# Side-chain replacements in an antibody against a copper-binding protein

The starting design was an antibody Fv that lay across several strands and a loop of a copper-binding protein from Pseudomonadota.

Target: MNRWIAALTLATSAVLAAAPAQAQSTDAEVMKIDKPQQKITLKHGEIKNLDMPPMTMVFRVQDAGMLDAVKVGDKVKFDADKVGGQYTVTKLAPAR

Starting design: VH: EVTLKESGPALVKPTQTLTLTCTFSGFSLSSSGVGFGWIRQPPGKALEWLANIWSRDKKYYNPSLKNRLTISKDTSKNQVVLTMTNMDPVDTATYYCARGYFSAPDVWGQGTMVTVSS VL: DIQMTQSPSSLSASVGDRVTITCLASEDIDEVLAWYQQKPGKAPKLLIYAAEFLESGVPSRFSGSGSGTDYTLTISSLQPEDFATYYCQQLHSNPRTFGGGTKVEIK

Structure prediction before any mutation:
């Protein structure tokens, strides 16, 4: 009878939810900001989840407030994905 | 400062394998965002992209040629190598290597003309 | 594959003229577009990257613009040394396709 093993197994499965600080976000330099159109141009490194090599590209931003914290010339870390069929910045922060 | 030079045979027979070498100086392959590409241009025609290799050995190929192309790099020799199998007279072109950082290729070799004929 | 339709295929203009060359992409390329100048017997020379950014050492009479699928290279005042063939290239998606070229001849 393995009554105590079953309870222990369920408790340890919840640890998987503590997954991965997105510390592996992509490095970039801000080349241009277009706040009215909610766009940012990034000279970025490889974006692994999108199979994108390093390039300089225009992205939409998921949250317009993201653009208030950065300026042209800043070094940033960012995440991107396809949102509604468009390449979109989902996280953006100064590189620190 | 930064230089690239293509080398390889000027004449290749149909069905043979072409090997082209790009020898470079003035920068490091380990630099973030650096990539090398091969581009060809048939006489009097437009440019055609063939392949790229990036600093972390990620490789990309023109899908129309994917089973014929292999790109590799040798950092100890400062070289990028393109191999193209089963050459045909339609592959007659000037072959260029080029380098880019986070943007379009900004440094090009002078090109090498490859003629494919019996 | 993303097709790049470049127009015109050739043009003639006088020194001092404003010249405009266009490229149409078959789908949105998010401004990942380059312009090159190629003179006979020479490798292409990068002029513009990411649609609008001037490469170092390129004269300021060259400019790029556009977004989405529509892109333009402008030479504000044509000079004798601008006789060349011009190409666009999208680098957004593989294969990294080129336009067919525009031959610019000085009258």
């Amino acid at each position: 009878m393995n009554r105590w093993i079953a309870a222990l197994t369920l408790a340890t499965s919840a640890v998987l939810a503590a997954a991965p600080a997105q510390a592996q976000s992509t490095d970039a330099e801000v080349m241009k900001i277009d706040k009215p159109q909610q766009k940012i141009t990034l000279k970025h490194g490889e974006i692994k989840n999108l199979d994108m090599p390093p390039m300089t590209m225009v992205f939409r931003v998921q949250d317009a407030g993201m653009l208030d914290a950065v300026k042209v010339g800043d070094k940033v870390k960012f995440d991107a994905d396809k949102v509604g069929g468009q390449y979109t910045v989902t996280k953006l922060a100064p590189a620190r | 400062e930064v230089t690239l030079k293509e080398s390889g045979p000027a004449l290749v027979k149909p069905t043979q394998t072409l090997t082209l070498t790009c020898t470079f100086s003035g920068f490091s392959l380990s630099s973030s965002g650096v990539g090398f590409g091969w581009i060809r241009q048939p006489p009097g025609k437009a440019l055609e992209w063939l392949a790229n290799i990036w600093s972390r050995d990620k490789k990309y190929y023109n899908p129309s040629l994917k089973n014929r192309l292999t790109i590799s790099k040798d950092t100890s020799k400062n070289q990028v190598v393109l191999t193209m199998t089963n050459m045909d007279p339609v592959d007659t072109a000037t072959y260029y290597c080029a380098r880019g950082y986070f943007s379009a290729p900004d440094v090009w070799g002078q090109g090498t003309m490859v003629t494919v004929s019996s | 594959d993303i097709q790049m339709t470049q127009s015109p295929s050739s043009l003639s203009a006088s020194v001092g003229d404003r010249v405009t060359i266009t490229c149409l992409a078959s789908e949105d390329i998010d401004e990942v577009l380059a312009w090159y100048q190629q003179k006979p017997g020479k490798a292409p020379k990068l002029l513009i990257y990411a649609a609008e950014f001037l490469e170092s050492g390129v004269p300021s009479r060259f400019s790029g613009s556009g977004s989405g699928t529509d892109y333009t290279l402008t030479i504000s005042s044509l000079q004798p040394e601008d006789f060349a063939t011009y190409y666009c290239q999208q680098l957004h998606s593989n294969p990294r396709t080129f336009g067919g070229g525009t031959k610019v001849e000085i009258k």

Binder residues carry H: (heavy chain) or L: (light chain), and target residues have no prefix. Numbering is sequential along each chain and follows no antibody scheme. All structures and outcomes here are predictions, with no affinity measurements behind them.

CDR-H2 met the target loop at D51, P53 and P54, while H:F102 of CDR-H3 rested against K43, H44 and P54 and hydrogen-bonded to T56. The light chain covered M55 through V58, reached M31 and Y87, and formed a salt bridge with K32. Each new design was made from, and compared with, the best so far, called the reference.

## L:H92G

L:H92G ranked worse than the starting design. This CDR-L3 histidine had leaned on M57 and Y87, and glycine, with no side chain, held neither. Uncovering that hydrophobic patch probably hurt, though the hydrogen bond from H:Y60 to D51 also disappeared.

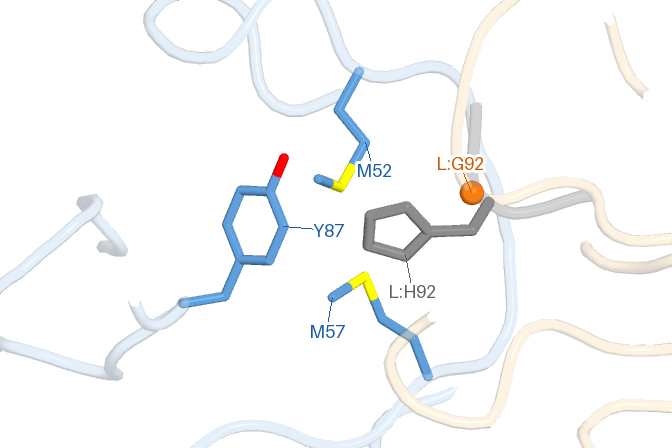
L:H92G near M52, M57 and Y87, with the old side chain gray, the new one orange and target residues blue. Each close-up shows one of several predicted models, with close polar atoms joined by dashes; some don't hold up in repeat predictions, and the text doesn't count them.

## L:Y49K

With L:Y49K, the modelled interaction became much weaker. The framework tyrosine had only grazed M31 and K43, and lysine found no lasting partner. Elsewhere, L:D30 lost its contact with M57 and its backbone hydrogen bond to V58. A positive charge near K43 may have unsettled the light chain's placement.

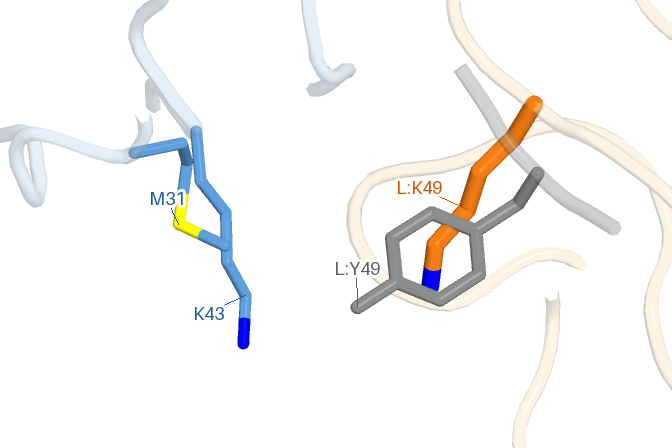
L:Y49K with target residues M31 and K43.

## H:V34L+H:W54Y

H:V34L+H:W54Y ranked better and became the reference. H:34, in CDR-H1, had no consistent target contact before or after. In CDR-H2, tyrosine lay against P53 and P54 as tryptophan had, in keeping with the good fit of aromatic faces against proline rings. These contacts did not explain the gain, and neither replacement was tested alone.

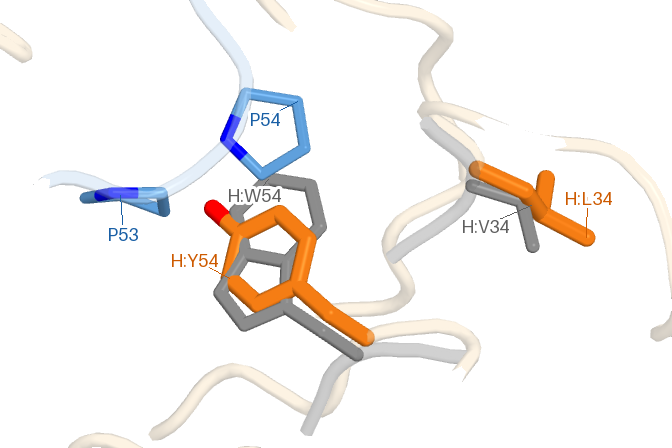
H:V34L+H:W54Y with target residues P53 and P54.

## L:L91V

The design carrying L:L91V ranked worse. Both side chains merely brushed M55 from CDR-L3, but H:F102 lost a contact with G45 while L:F53 gained one with T41. Leucine may have helped position the neighbouring loops.

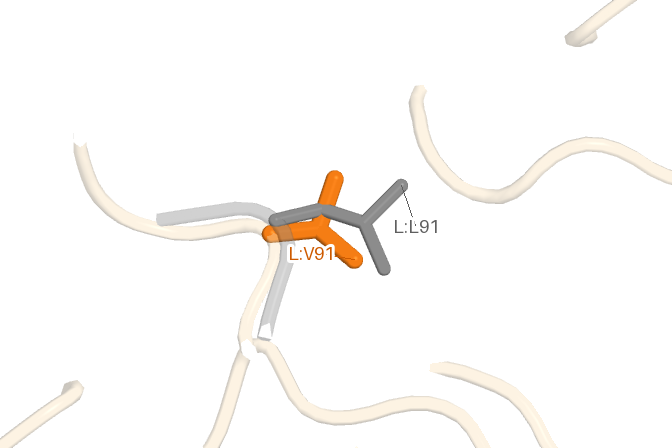
L:L91V, with no target residue near enough to draw.

## L:D30N

L:D30N strengthened the modelled interaction and was carried forward. In CDR-L1, asparagine kept aspartate's contact with M57 and its backbone-to-backbone hydrogen bond with V58. The contacts thus offered no explanation, although a neutral amide may be cheaper than a carboxylate to shield from water beside methionine.

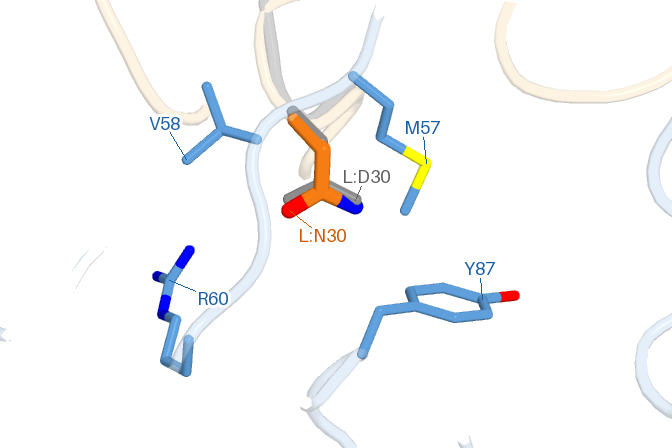
L:D30N with target residues M57, V58, R60 and Y87.

## H:Y101D

H:Y101D ranked far worse. The CDR-H3 tyrosine had made no stable target contact, whereas aspartate reached P54, and neighbouring H:F102 gained contacts along P53 to M55. Meanwhile, H:Y54 left P54, and H:Y60 lost both D51 and P53. The new CDR-H3 contacts apparently came at the expense of more valuable ones in CDR-H2.

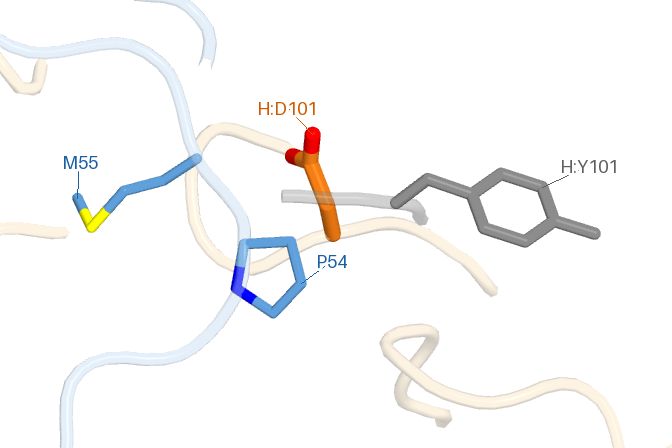
H:Y101D near target residues P54 and M55, with the old binder overlaid on the new pose.

## L:V32A+L:E52D

Together, L:V32A+L:E52D made the modelled interaction much weaker. The CDR-L1 valine had nestled against M55 and M57, but alanine only skimmed T56 and M57. In CDR-L2, aspartate preserved the K32 salt bridge without glutamate's packing against that lysine. L:H92 also lost M57, and H:Y60 its bond to D51. Either shortening, or both, could have been responsible.

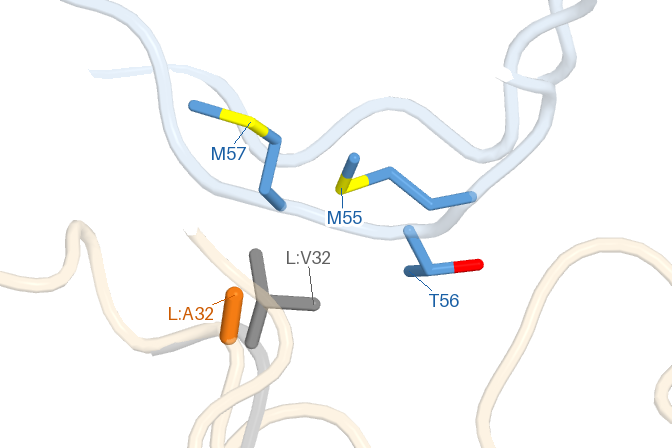
L:V32A with target residues M55, T56 and M57.

## H:Y60K

H:Y60K ranked worse than the reference. The CDR-H2 tyrosine had hydrogen-bonded to D51 while resting on P53. Lysine formed a salt bridge with D51 but gave up the proline, suggesting that charge pairing could not repay the loss of the ring.

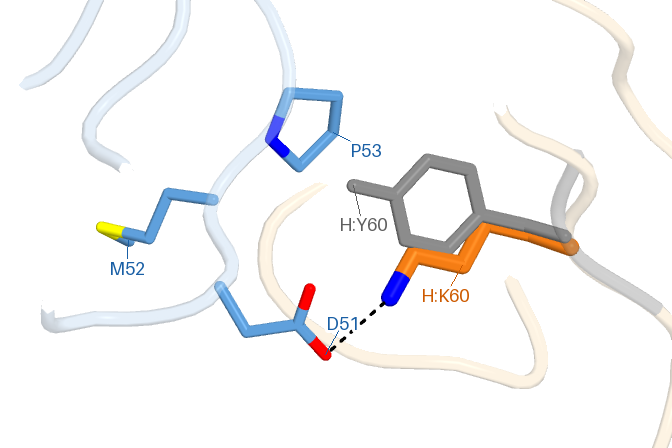
H:Y60K with target residues D51, M52 and P53.

## H:Y60R

The modelled interaction weakened with H:Y60R. Arginine made a salt bridge to D51 and a hydrogen bond to its backbone, yet it too lacked tyrosine's contact with P53, and H:F102 lost G45. Again, polar contacts seemed a poor exchange for packing.

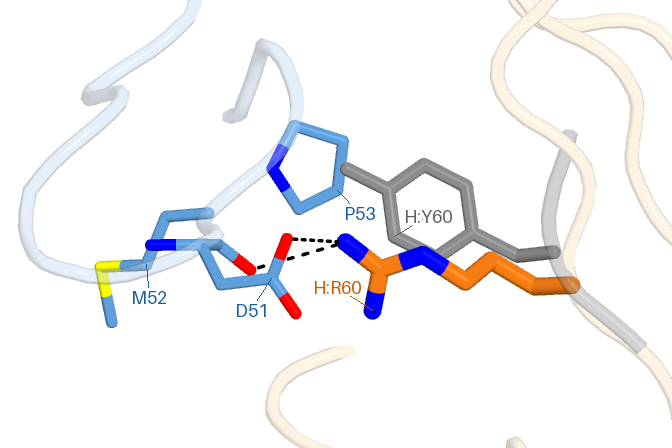
H:Y60R with target residues D51, M52 and P53.

## L:V32L

L:V32L ranked far worse. Leucine still touched M55 and M57, but nearby L:N30 left M57 for Y87 and traded its backbone-to-backbone bond with V58 for a different hydrogen bond. The extra carbon may have wedged CDR-L1 out of alignment with the target strand.

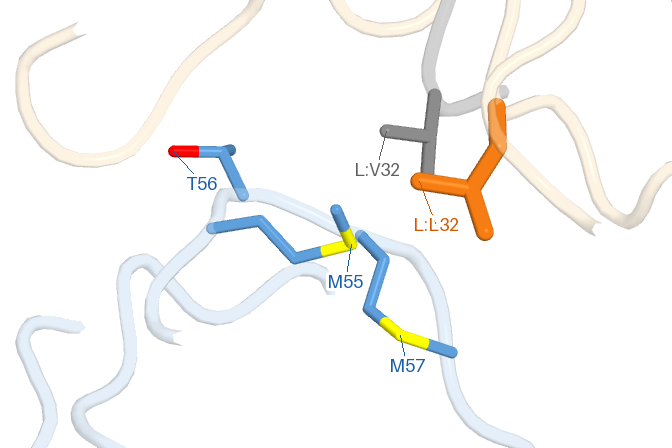
L:V32L with target residues M55, T56 and M57.

## H:Y60F

H:Y60F left the ranking about level, so tyrosine stayed. Phenylalanine kept the P53 contact but had no hydroxyl to bond with D51. Taken with the lysine and arginine designs, this suggested that the ring mattered more than the hydrogen bond.

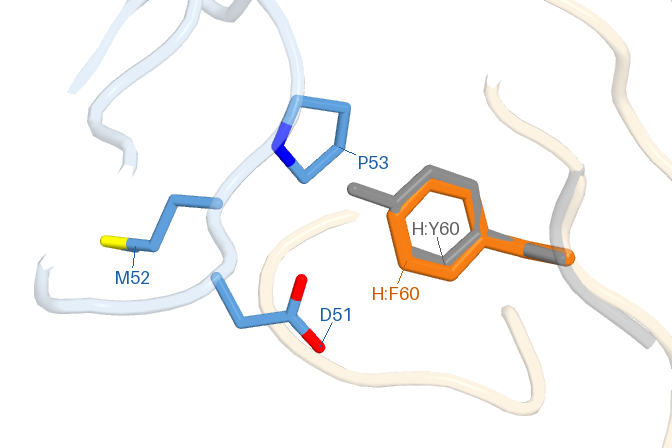
H:Y60F with target residues D51, M52 and P53.

## L:H92F

With L:H92F, the modelled interaction grew stronger, and this design became the reference. Phenylalanine retained histidine's contacts with M57 and Y87 and added M52. A nonpolar ring plausibly suited these methionines better than a polar imidazole, which also fits the setback when glycine removed the ring altogether.

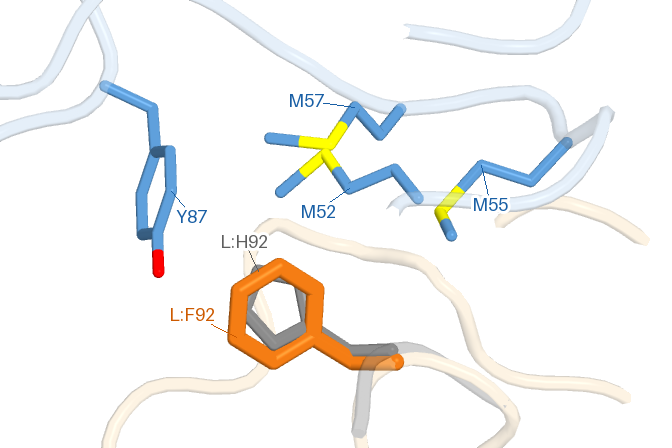
L:H92F with target residues M52, M55, M57 and Y87.

## L:E55Q

L:E55Q ranked about the same and was not kept. Neither residue engaged the target steadily from this CDR-L2 position, so its charge probably mattered little to the interface.

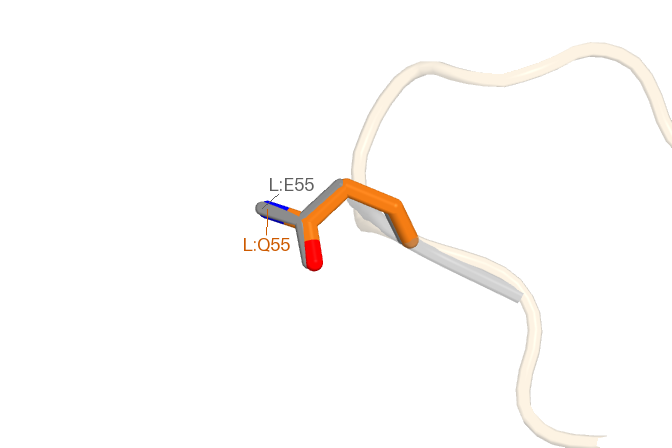
L:E55Q, with no target residue within drawing range.

## H:Y60F in the L:H92F background

Repeated on the newer reference, H:Y60F left the modelled interaction essentially unchanged, and tyrosine was retained. Once more the D51 hydrogen bond vanished while the ring stayed on P53, supporting the view that the hydroxyl was dispensable.

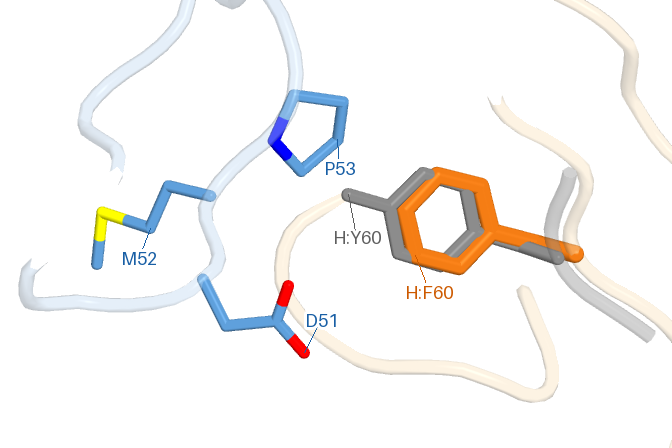
H:Y60F beside target residues D51, M52 and P53.

## L:E31D

L:E31D ranked roughly level with the reference and was not adopted. Both acidic residues lay against V58 from CDR-L1, so this contact seemed to tolerate a shorter side chain.

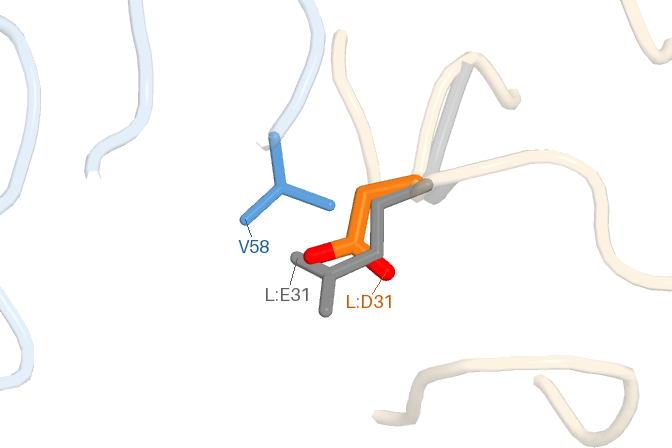
L:E31D with target residue V58.

## L:N30Y

After L:N30Y, the modelled interaction was about as strong as before, and asparagine stayed. Tyrosine preserved the M57 contact and the backbone bond to V58 while also reaching Y87. Backbone pairing may have counted for more here than added side-chain surface.

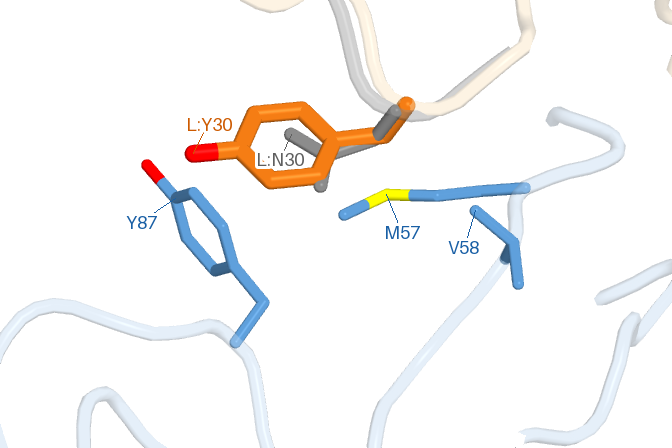
L:N30Y with target residues M57, V58 and Y87.

## L:N30Q+L:A50L

L:N30Q+L:A50L ranked far worse. Glutamine lost M57 and the backbone-to-backbone bond with V58, instead touching Q86 and Y87 and hydrogen-bonding to the backbones of V58 and Y87. In CDR-L2, leucine met T56 as alanine had. L:E31 left V58 for a salt bridge with K39, and L:D28 bonded to Q86. CDR-L1 seemed to have shifted, but either larger side chain could have moved it.

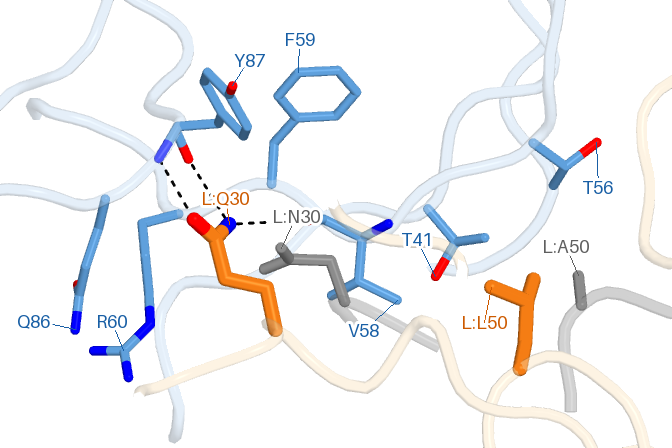
L:N30Q+L:A50L with target residues including T56, V58, Q86 and Y87.

## The final design

The best design combined H:V34L+H:W54Y+L:D30N+L:H92F. It ranked far better than the start, and its interface was predicted with confidence.

Final design: VH: EVTLKESGPALVKPTQTLTLTCTFSGFSLSSSGLGFGWIRQPPGKALEWLANIYSRDKKYYNPSLKNRLTISKDTSKNQVVLTMTNMDPVDTATYYCARGYFSAPDVWGQGTMVTVSS VL: DIQMTQSPSSLSASVGDRVTITCLASEDINEVLAWYQQKPGKAPKLLIYAAEFLESGVPSRFSGSGSGTDYTLTISSLQPEDFATYYCQQLFSNPRTFGGGTKVEIK

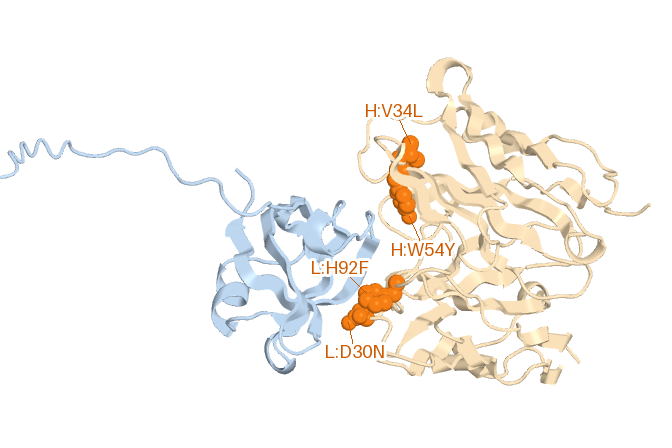
The whole final complex, with the target pale blue, the binder pale orange and side chains that differ from the start as orange spheres.

## What this target wants from a binder

The predictions favored close, nonpolar cover for the target's methionines: phenylalanine at L:92 against M52, M57 and Y87, and valine at L:32 against M55 and M57. At L:30, they favored a neutral residue that preserved backbone pairing with V58, with asparagine and tyrosine serving about equally.

On the heavy chain, the preferred designs met P53 and P54 with aromatic rings, using tyrosine at H:54 and either tyrosine or phenylalanine at H:60. H:F102 and the salt bridges from H:K58 to D51 and L:E52 to K32 also belonged to the final interface, although no design isolated their value.

The predictions argued against stripping the ring from L:92, exchanging tyrosine for a positive charge at H:60 or L:49, and enlarging L:32 to leucine. They also favored keeping L:L91 and H:Y101, despite how little these touched the target. Every design that lost the backbone pairing between L:30 and V58 ranked far worse, whatever new contacts it made.